Scientist: The target is a type II toxin-antitoxin system RelE/ParE family toxin from Cloacibacillus: MGSFEVRFLEAALSDLEEITIYIATENKEAVKELHALIITRAKELSTLPYRGPKVPDEKISAMGFRYLSIGKYLIFYKTEKDTVFIHRILDGRRDYPWLF

The starting nanobody, numbered sequentially, is: QWQLVESGGGLVQAGGSLRLSCTASGFTVSTNAMGWYRQTAGNEREWVAFILSSGGIRYADSVKGRFTISRDNAKNTVYLQMNSLKPEDTAVYYCAALDRRDLTQFHWGQGTPVTVSS

Predicted structure:
Amino acid sequence: MGSFEVRFLEAALSDLEEITIYIATENKEAVKELHALIITRAKELSTLPYRGPKVPDEKISAMGFRYLSIGKYLIFYKTEKDTVFIHRILDGRRDYPWLF
Amino acid sequence: QWQLVESGGGLVQAGGSLRLSCTASGFTVSTNAMGWYRQTAGNEREWVAFILSSGGIRYADSVKGRFTISRDNAKNTVYLQMNSLKPEDTAVYYCAALDRRDLTQFHWGQGTPVTVSS
């Protein structure tokens, strides 16, 4: 069983906090479901760290980033040695290359 | 056990100011996202202002330029300075902490009513 540790970087935790604060004014259950999906999909990377497609932006892809999609959100991650680092969790409709 | 106690609400005329306080116990305000929501009768709570765990500050568009959030780590307290108050700011204001251990769990104070008369 190949196993990578999955870690959320501070920027990703702050992204998640901001999403939570924004959504919680509308639907607390949607927040719980989103968080559970994010955690579940991130944990899958412990055994399949390269399953996410490369980010289509040339600059971001050259930095080694891949992503997972969950609804309108993209989870941007990079694998280094035995660890998958979750870098950002951003609304995919944003111009996210400027946020890197 | 996490507790949040709000104070500073009351009745104020339009154009006036109030300062809300939220004192936390059982956890440290500097390590969690902390802020304020408000709720009017018949509506869902809406966020007002937050200090993220990174230190970043966010305001709802409706209060930018009028409200200021701050914290005093030594007193384990978060403040909301509300200036240029409008009747539309009338609500029950709730202090909230987003639990860093489980980012789906908010901890709430009891709420402090603010009434802005025209």

Colleague: All structures and outcomes here are computed predictions; no binding has been measured.

Scientist: Would mutating the binder's Phe50 to Tyr, Thr104 to Gln and Phe106 to Tyr leave it binding any differently?

Colleague: Yes, it is predicted to bind more weakly, so the start remains our reference. Originally, Phe50 in CDR2 rests on target Ile21, while in CDR3 Thr104 meets target Lys32 and His35, and Phe106 covers target Thr20 and Ala24. The variant cannot be placed reliably, so contacts cannot identify a culprit.

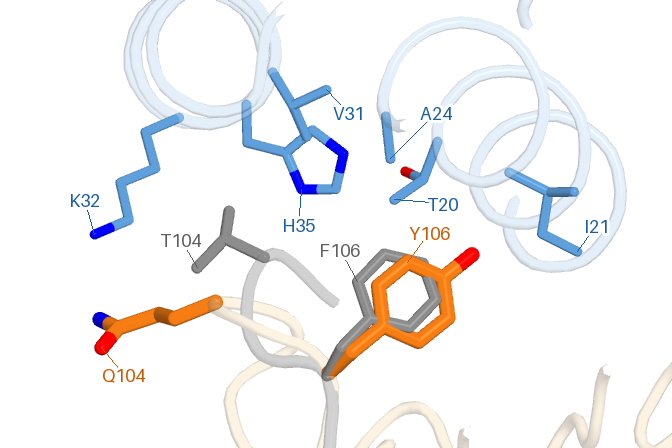
Thr104 to Gln and Phe106 to Tyr, overlaid on the reference pose near target Thr20, Ala24, Lys32 and His35, with old side chains gray, new ones orange and target residues blue. Here and below, any dashes link polar atoms that lie close in one sampled model; a bond that most other predictions lack is treated as absent in the text.

Scientist: Following Arg58 to Glu, how does the binder compare?

Colleague: It is predicted to bind worse. Arg58 in CDR2 forms a salt bridge with target Glu18, and the variant has no dependable pose. Facing one acid with another may be costly, at least in this background.

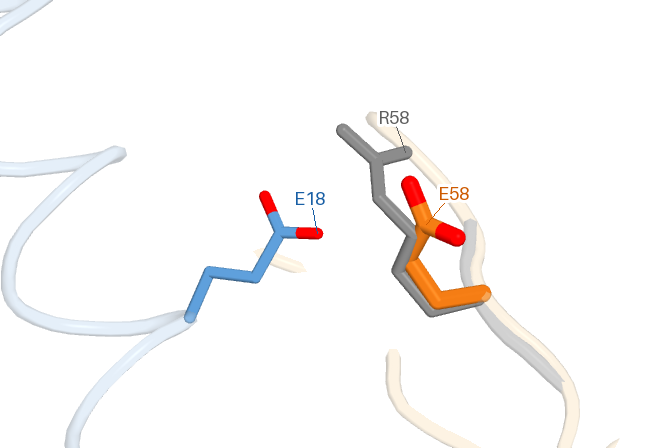
Arg58 to Glu, overlaid on the reference pose beside target Glu18.

Scientist: Is combining Leu52 to Ala, Ser53 to Asn and Phe106 to Tyr neutral?

Colleague: No, it's predicted to be strongly detrimental. In CDR2, Leu52 only grazes the target, but Ser53 hydrogen-bonds to target Glu17. Disturbing that bonding could matter, though the new pose is uncertain and Tyr106 is also a suspect.

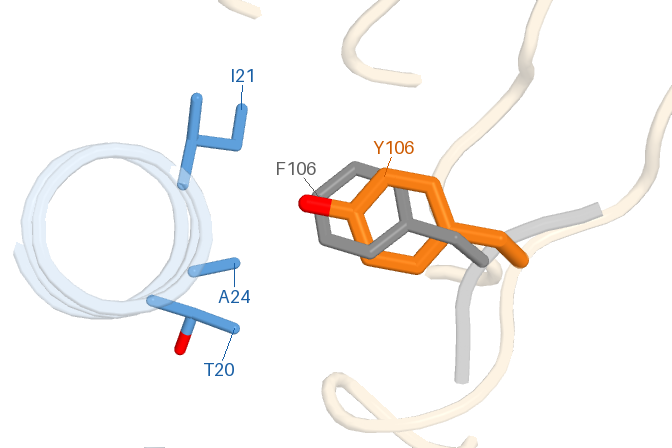
Phe106 to Tyr beside target Thr20, Ile21 and Ala24.

Scientist: How does binding shift, if at all, with Thr31 to Asn, Thr104 to Ser and Phe106 to Val?

Colleague: Predicted binding shifts upward, making this the reference. Position 31 in CDR1 makes no lasting contact either way, and Ser104 still meets target Lys32 and His35. Val106 only brushes target Thr20 and Ala24, while binder Leu98 gains target Ile21. Less bulk may let CDR3 settle better, but no single mutation can take credit.

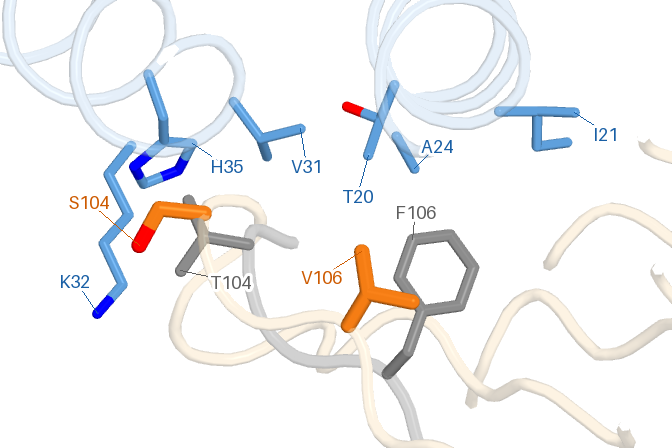
Thr104 to Ser and Phe106 to Val beside target Thr20, Ala24, Lys32 and His35.

Scientist: If this reference acquires Leu98 to Val, which way would binding move?

Colleague: Upward, the prediction says, and we carry it forward. Leu98 in CDR3 touches target Glu17, Thr20 and Ile21; valine keeps only Thr20. However, framework Arg45 now reaches target Thr25, and binder Leu103 trades packing against target His35 for contact with Leu13 and a backbone hydrogen bond to Thr20. The shorter side chain seems to let its neighbours fit more closely.

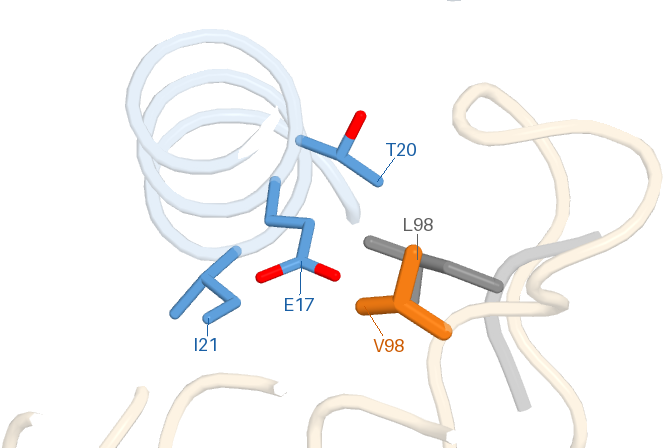
Leu98 to Val beside target Glu17, Thr20 and Ile21.

Scientist: How do Ala33 to Gly and Val98 to Tyr alter recognition?

Colleague: Modelled recognition worsens greatly. Ala33 in CDR1 sits against target Glu17, which glycine hardly reaches. Tyr98 meets target Ile21 instead of Thr20, while framework Tyr37 and Arg45 lose their packing against target Ile21 and Thr25. The large ring may wedge the surfaces apart.

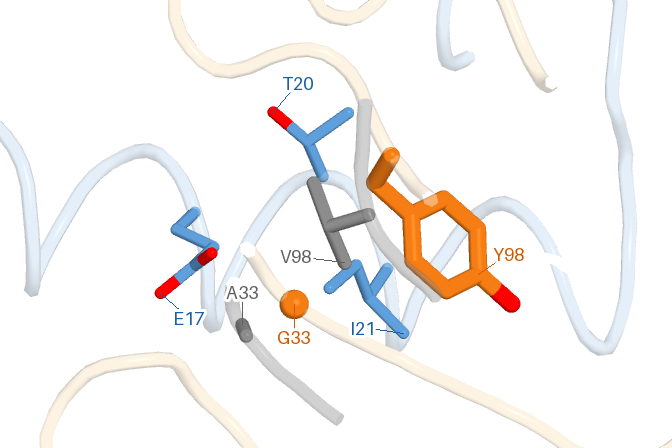
Val98 to Tyr and Ala33 to Gly beside target Glu17, Thr20 and Ile21.

Scientist: Would Ala33 to His, Phe50 to Ile and Arg58 to His make it bind differently?

Colleague: Yes, far more weakly in the prediction, with no trustworthy pose. The original residues touch target Glu17, Ile21 and Glu18, respectively. Crowding at 33 or losing the aromatic face at 50 could spoil the fit against that helix, but the effects aren't separable.

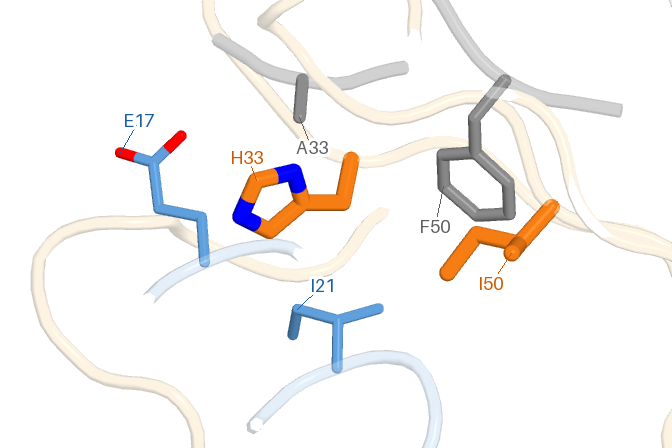
Ala33 to His and Phe50 to Ile beside target Glu17 and Ile21.

Scientist: Following Ala33 to Gly alone, how does it compare?

Colleague: It is expected to bind comparably, and the reference keeps alanine. A backbone hydrogen bond to target Glu17 replaces the methyl's packing, and binder Leu52 also closes against Glu17. This points to tyrosine as the problem in the earlier Gly33 and Tyr98 pair.

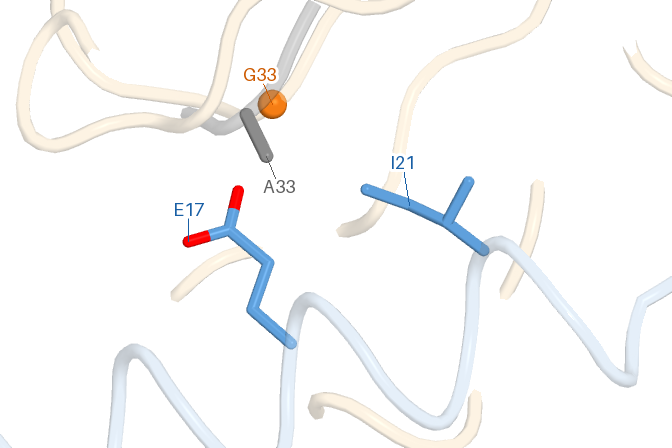
Ala33 to Gly beside target Glu17 and Ile21.

Scientist: Are Asn31 to Asp, Val98 to Leu and Val106 to Ile neutral together?

Colleague: No, they're predicted to be detrimental. Asp31 stays out of steady contact. Leu98 regains target Glu17 and Ile21, and Ile106 presses on target Thr20 and Ala24, but binder Tyr37 and Leu103 lose packing against target Ile21 and Leu13. Extra local contact apparently costs fit elsewhere.

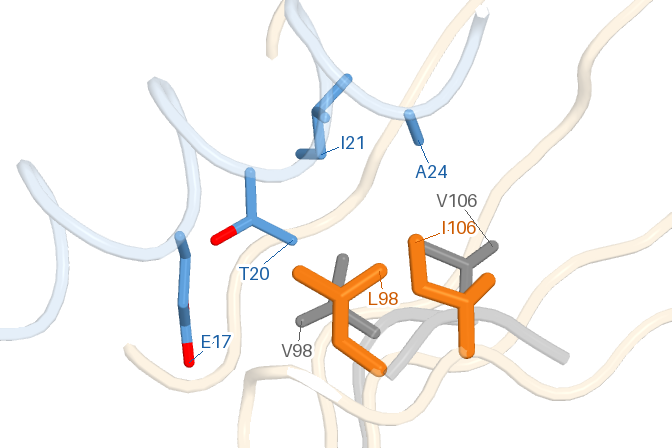
Val98 to Leu and Val106 to Ile beside target Glu17, Thr20, Ile21 and Ala24.

Scientist: Can you tell me how binding shifts with Val98 to His and Ser104 to Tyr?

Colleague: Predicted binding shifts sharply downward. In the reference, Val98 meets target Thr20, and Ser104 nestles against target Val31, Lys32 and His35. Rings may be too bulky in either place, though without a reliable pose that remains inference.

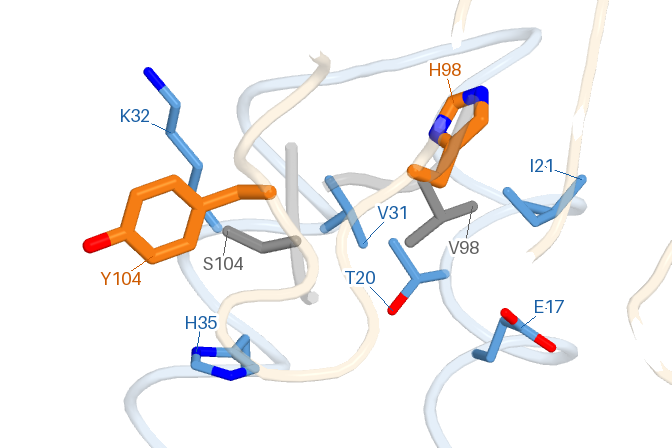
Ser104 to Tyr and Val98 to His beside target Thr20, Val31, Lys32 and His35.

Scientist: Suppose the reference acquires Ser54 to Leu, Arg58 to Met and Ser104 to Gln. Where would binding move?

Colleague: Far downward, by prediction. Leu54 in CDR2 leans on target Ser14, Met58 exchanges the salt bridge for contact with target Ile21 and Tyr22, and Gln104 loses target Val31. Binder Tyr37, Arg45 and Val98 all lose packing, suggesting that the combination unseats the central interface.

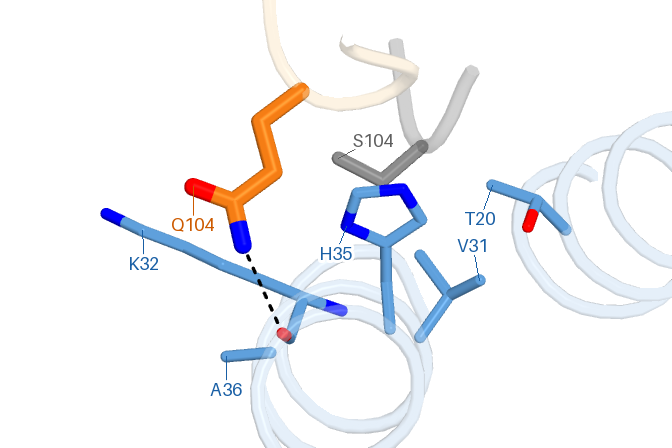
Ser104 to Gln beside target Val31, Lys32 and His35.

Scientist: How do Ala33 to Gly, Ser54 to Asp and Ser104 to Gly affect recognition?

Colleague: Computed recognition worsens. Gly33 and Asp54 hydrogen-bond to target Glu17 and Ser14, respectively, but Gly104 scarcely reaches target Val31, Lys32 and His35. Since Gly33 alone is neutral, the likelier causes are lost packing at 104 or added negative charge near an acidic helix.

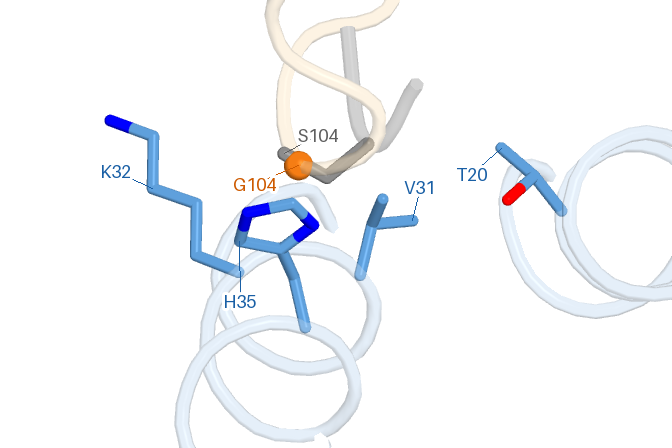
Ser104 to Gly beside target Val31, Lys32 and His35.

Scientist: Would Ser54 to Asn with Arg58 to Glu leave it binding any differently?

Colleague: Yes, it is predicted to bind more strongly, and it becomes the reference. Asn54 hydrogen-bonds to target Ser14, which serine only grazes. Glu58 gives up the bridge to target Glu18 and merely skims Tyr22, while binder Phe50 gains both residues and Leu52 gains target Glu17. Glu58 alone hurts the starting design, so Asn54 or the intervening mutations may change its effect.

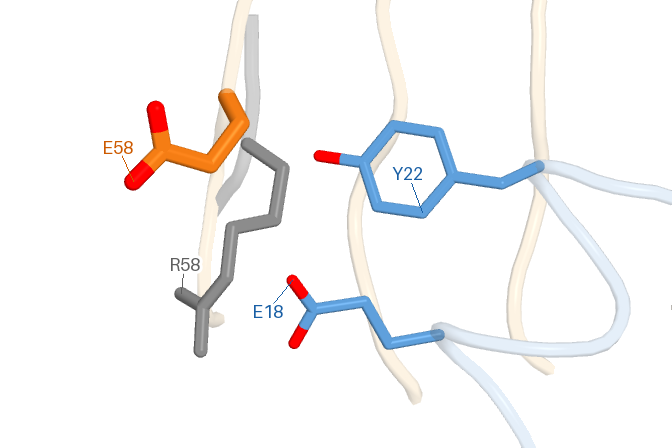
Arg58 to Glu beside target Glu18 and Tyr22.

Scientist: Following Val106 to Ala, how does it compare with that reference?

Colleague: It is predicted to bind far worse, with no convincing pose. Val106 now rests on target Ala24, and alanine is probably too short to maintain that hydrophobic contact.

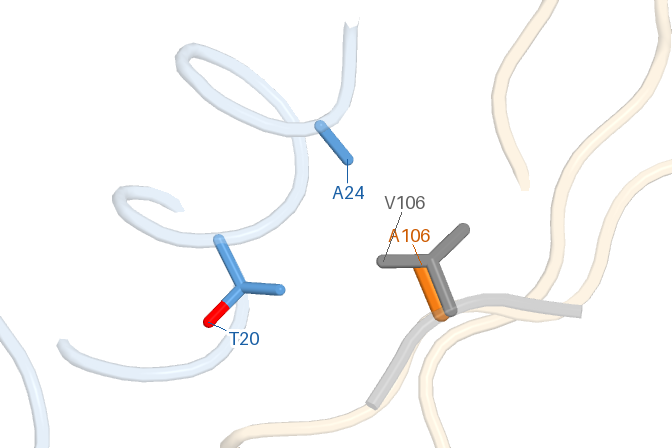
Val106 to Ala beside target Thr20 and Ala24.

Scientist: Is Ala33 to Gly with Val98 to Tyr neutral in this background?

Colleague: No, it's again predicted to be severely detrimental. Ala33 lies against target Glu17 and Ile21, and Val98 against target Thr20 and Ile21. The variant's placement is unresolved, but crowding by tyrosine remains plausible.

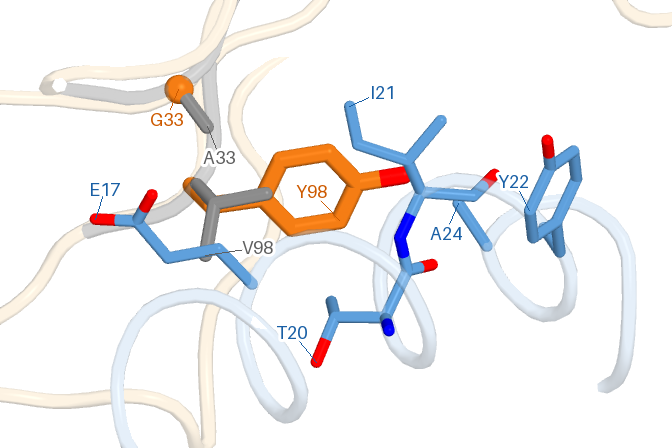
Val98 to Tyr and Ala33 to Gly, overlaid on the reference pose near target Glu17, Thr20 and Ile21.

Scientist: How does binding shift, if at all, with Asn54 to Val and Ser104 to Ala?

Colleague: Predicted binding essentially doesn't shift, so the reference stands. Val54 trades the hydrogen bond to target Ser14 for contact with Glu10, and Ala104 fits against target Val31, Lys32 and His35. Binder Asp102 and Gln105 lose their polar links to target Lys32. Gains and losses may cancel.

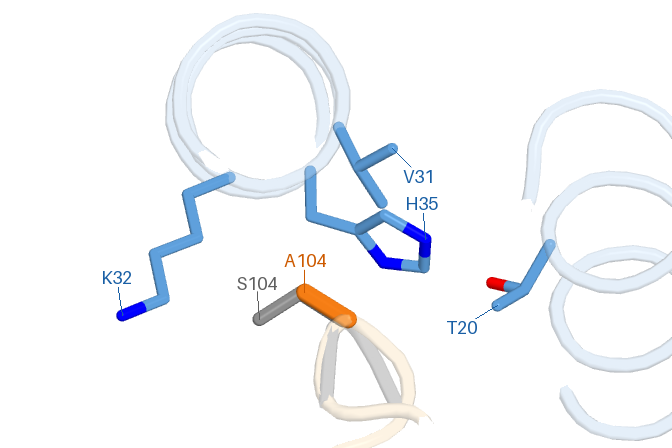
Ser104 to Ala beside target Val31, Lys32 and His35.

Scientist: Which design comes out best overall?

Colleague: The one carrying Asn31, Asn54, Glu58, Val98, Ser104 and Val106. Its interface is confidently modelled, and it is predicted to bind far better than the start: QWQLVESGGGLVQAGGSLRLSCTASGFTVSNNAMGWYRQTAGNEREWVAFILSNGGIEYADSVKGRFTISRDNAKNTVYLQMNSLKPEDTAVYYCAAVDRRDLSQVHWGQGTPVTVSS

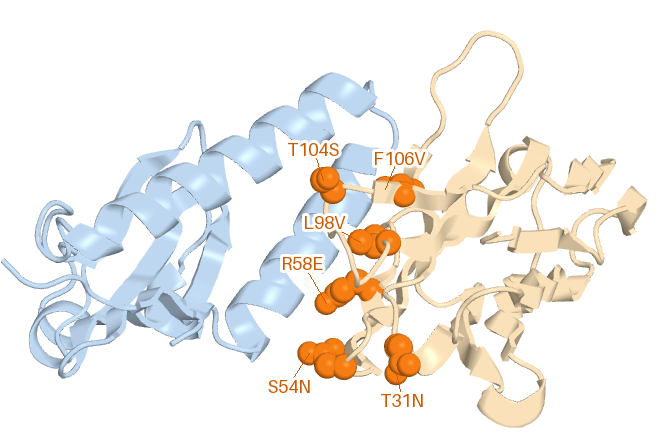
The final complex, with the target pale blue, the binder pale orange and side chains that differ from the start as orange spheres.

Scientist: So what does this target want from a binder?

Colleague: The predictions favor a close hydrophobic fit around target Thr20, Ile21, Tyr22 and Ala24, supplied by the binder's aromatic Tyr37, Trp47, Phe50 and Trp108 and its compact Val98 and Val106. Binder Leu103 lies against target Leu13 and Leu16, while Ser53 and Asn54 hydrogen-bond to target Glu17 and Ser14, although the bond from 54 appears replaceable.

They also favor small binder residues at 33, alanine or glycine, and at 104, serine or alanine facing target Lys32 and His35. The preferred charge at 58 seems to depend on context. Avoid enlarging Val98 or trimming Val106 to alanine and, on the weaker evidence of combined mutations, avoid bulk at 33 and either bulk or glycine at 104.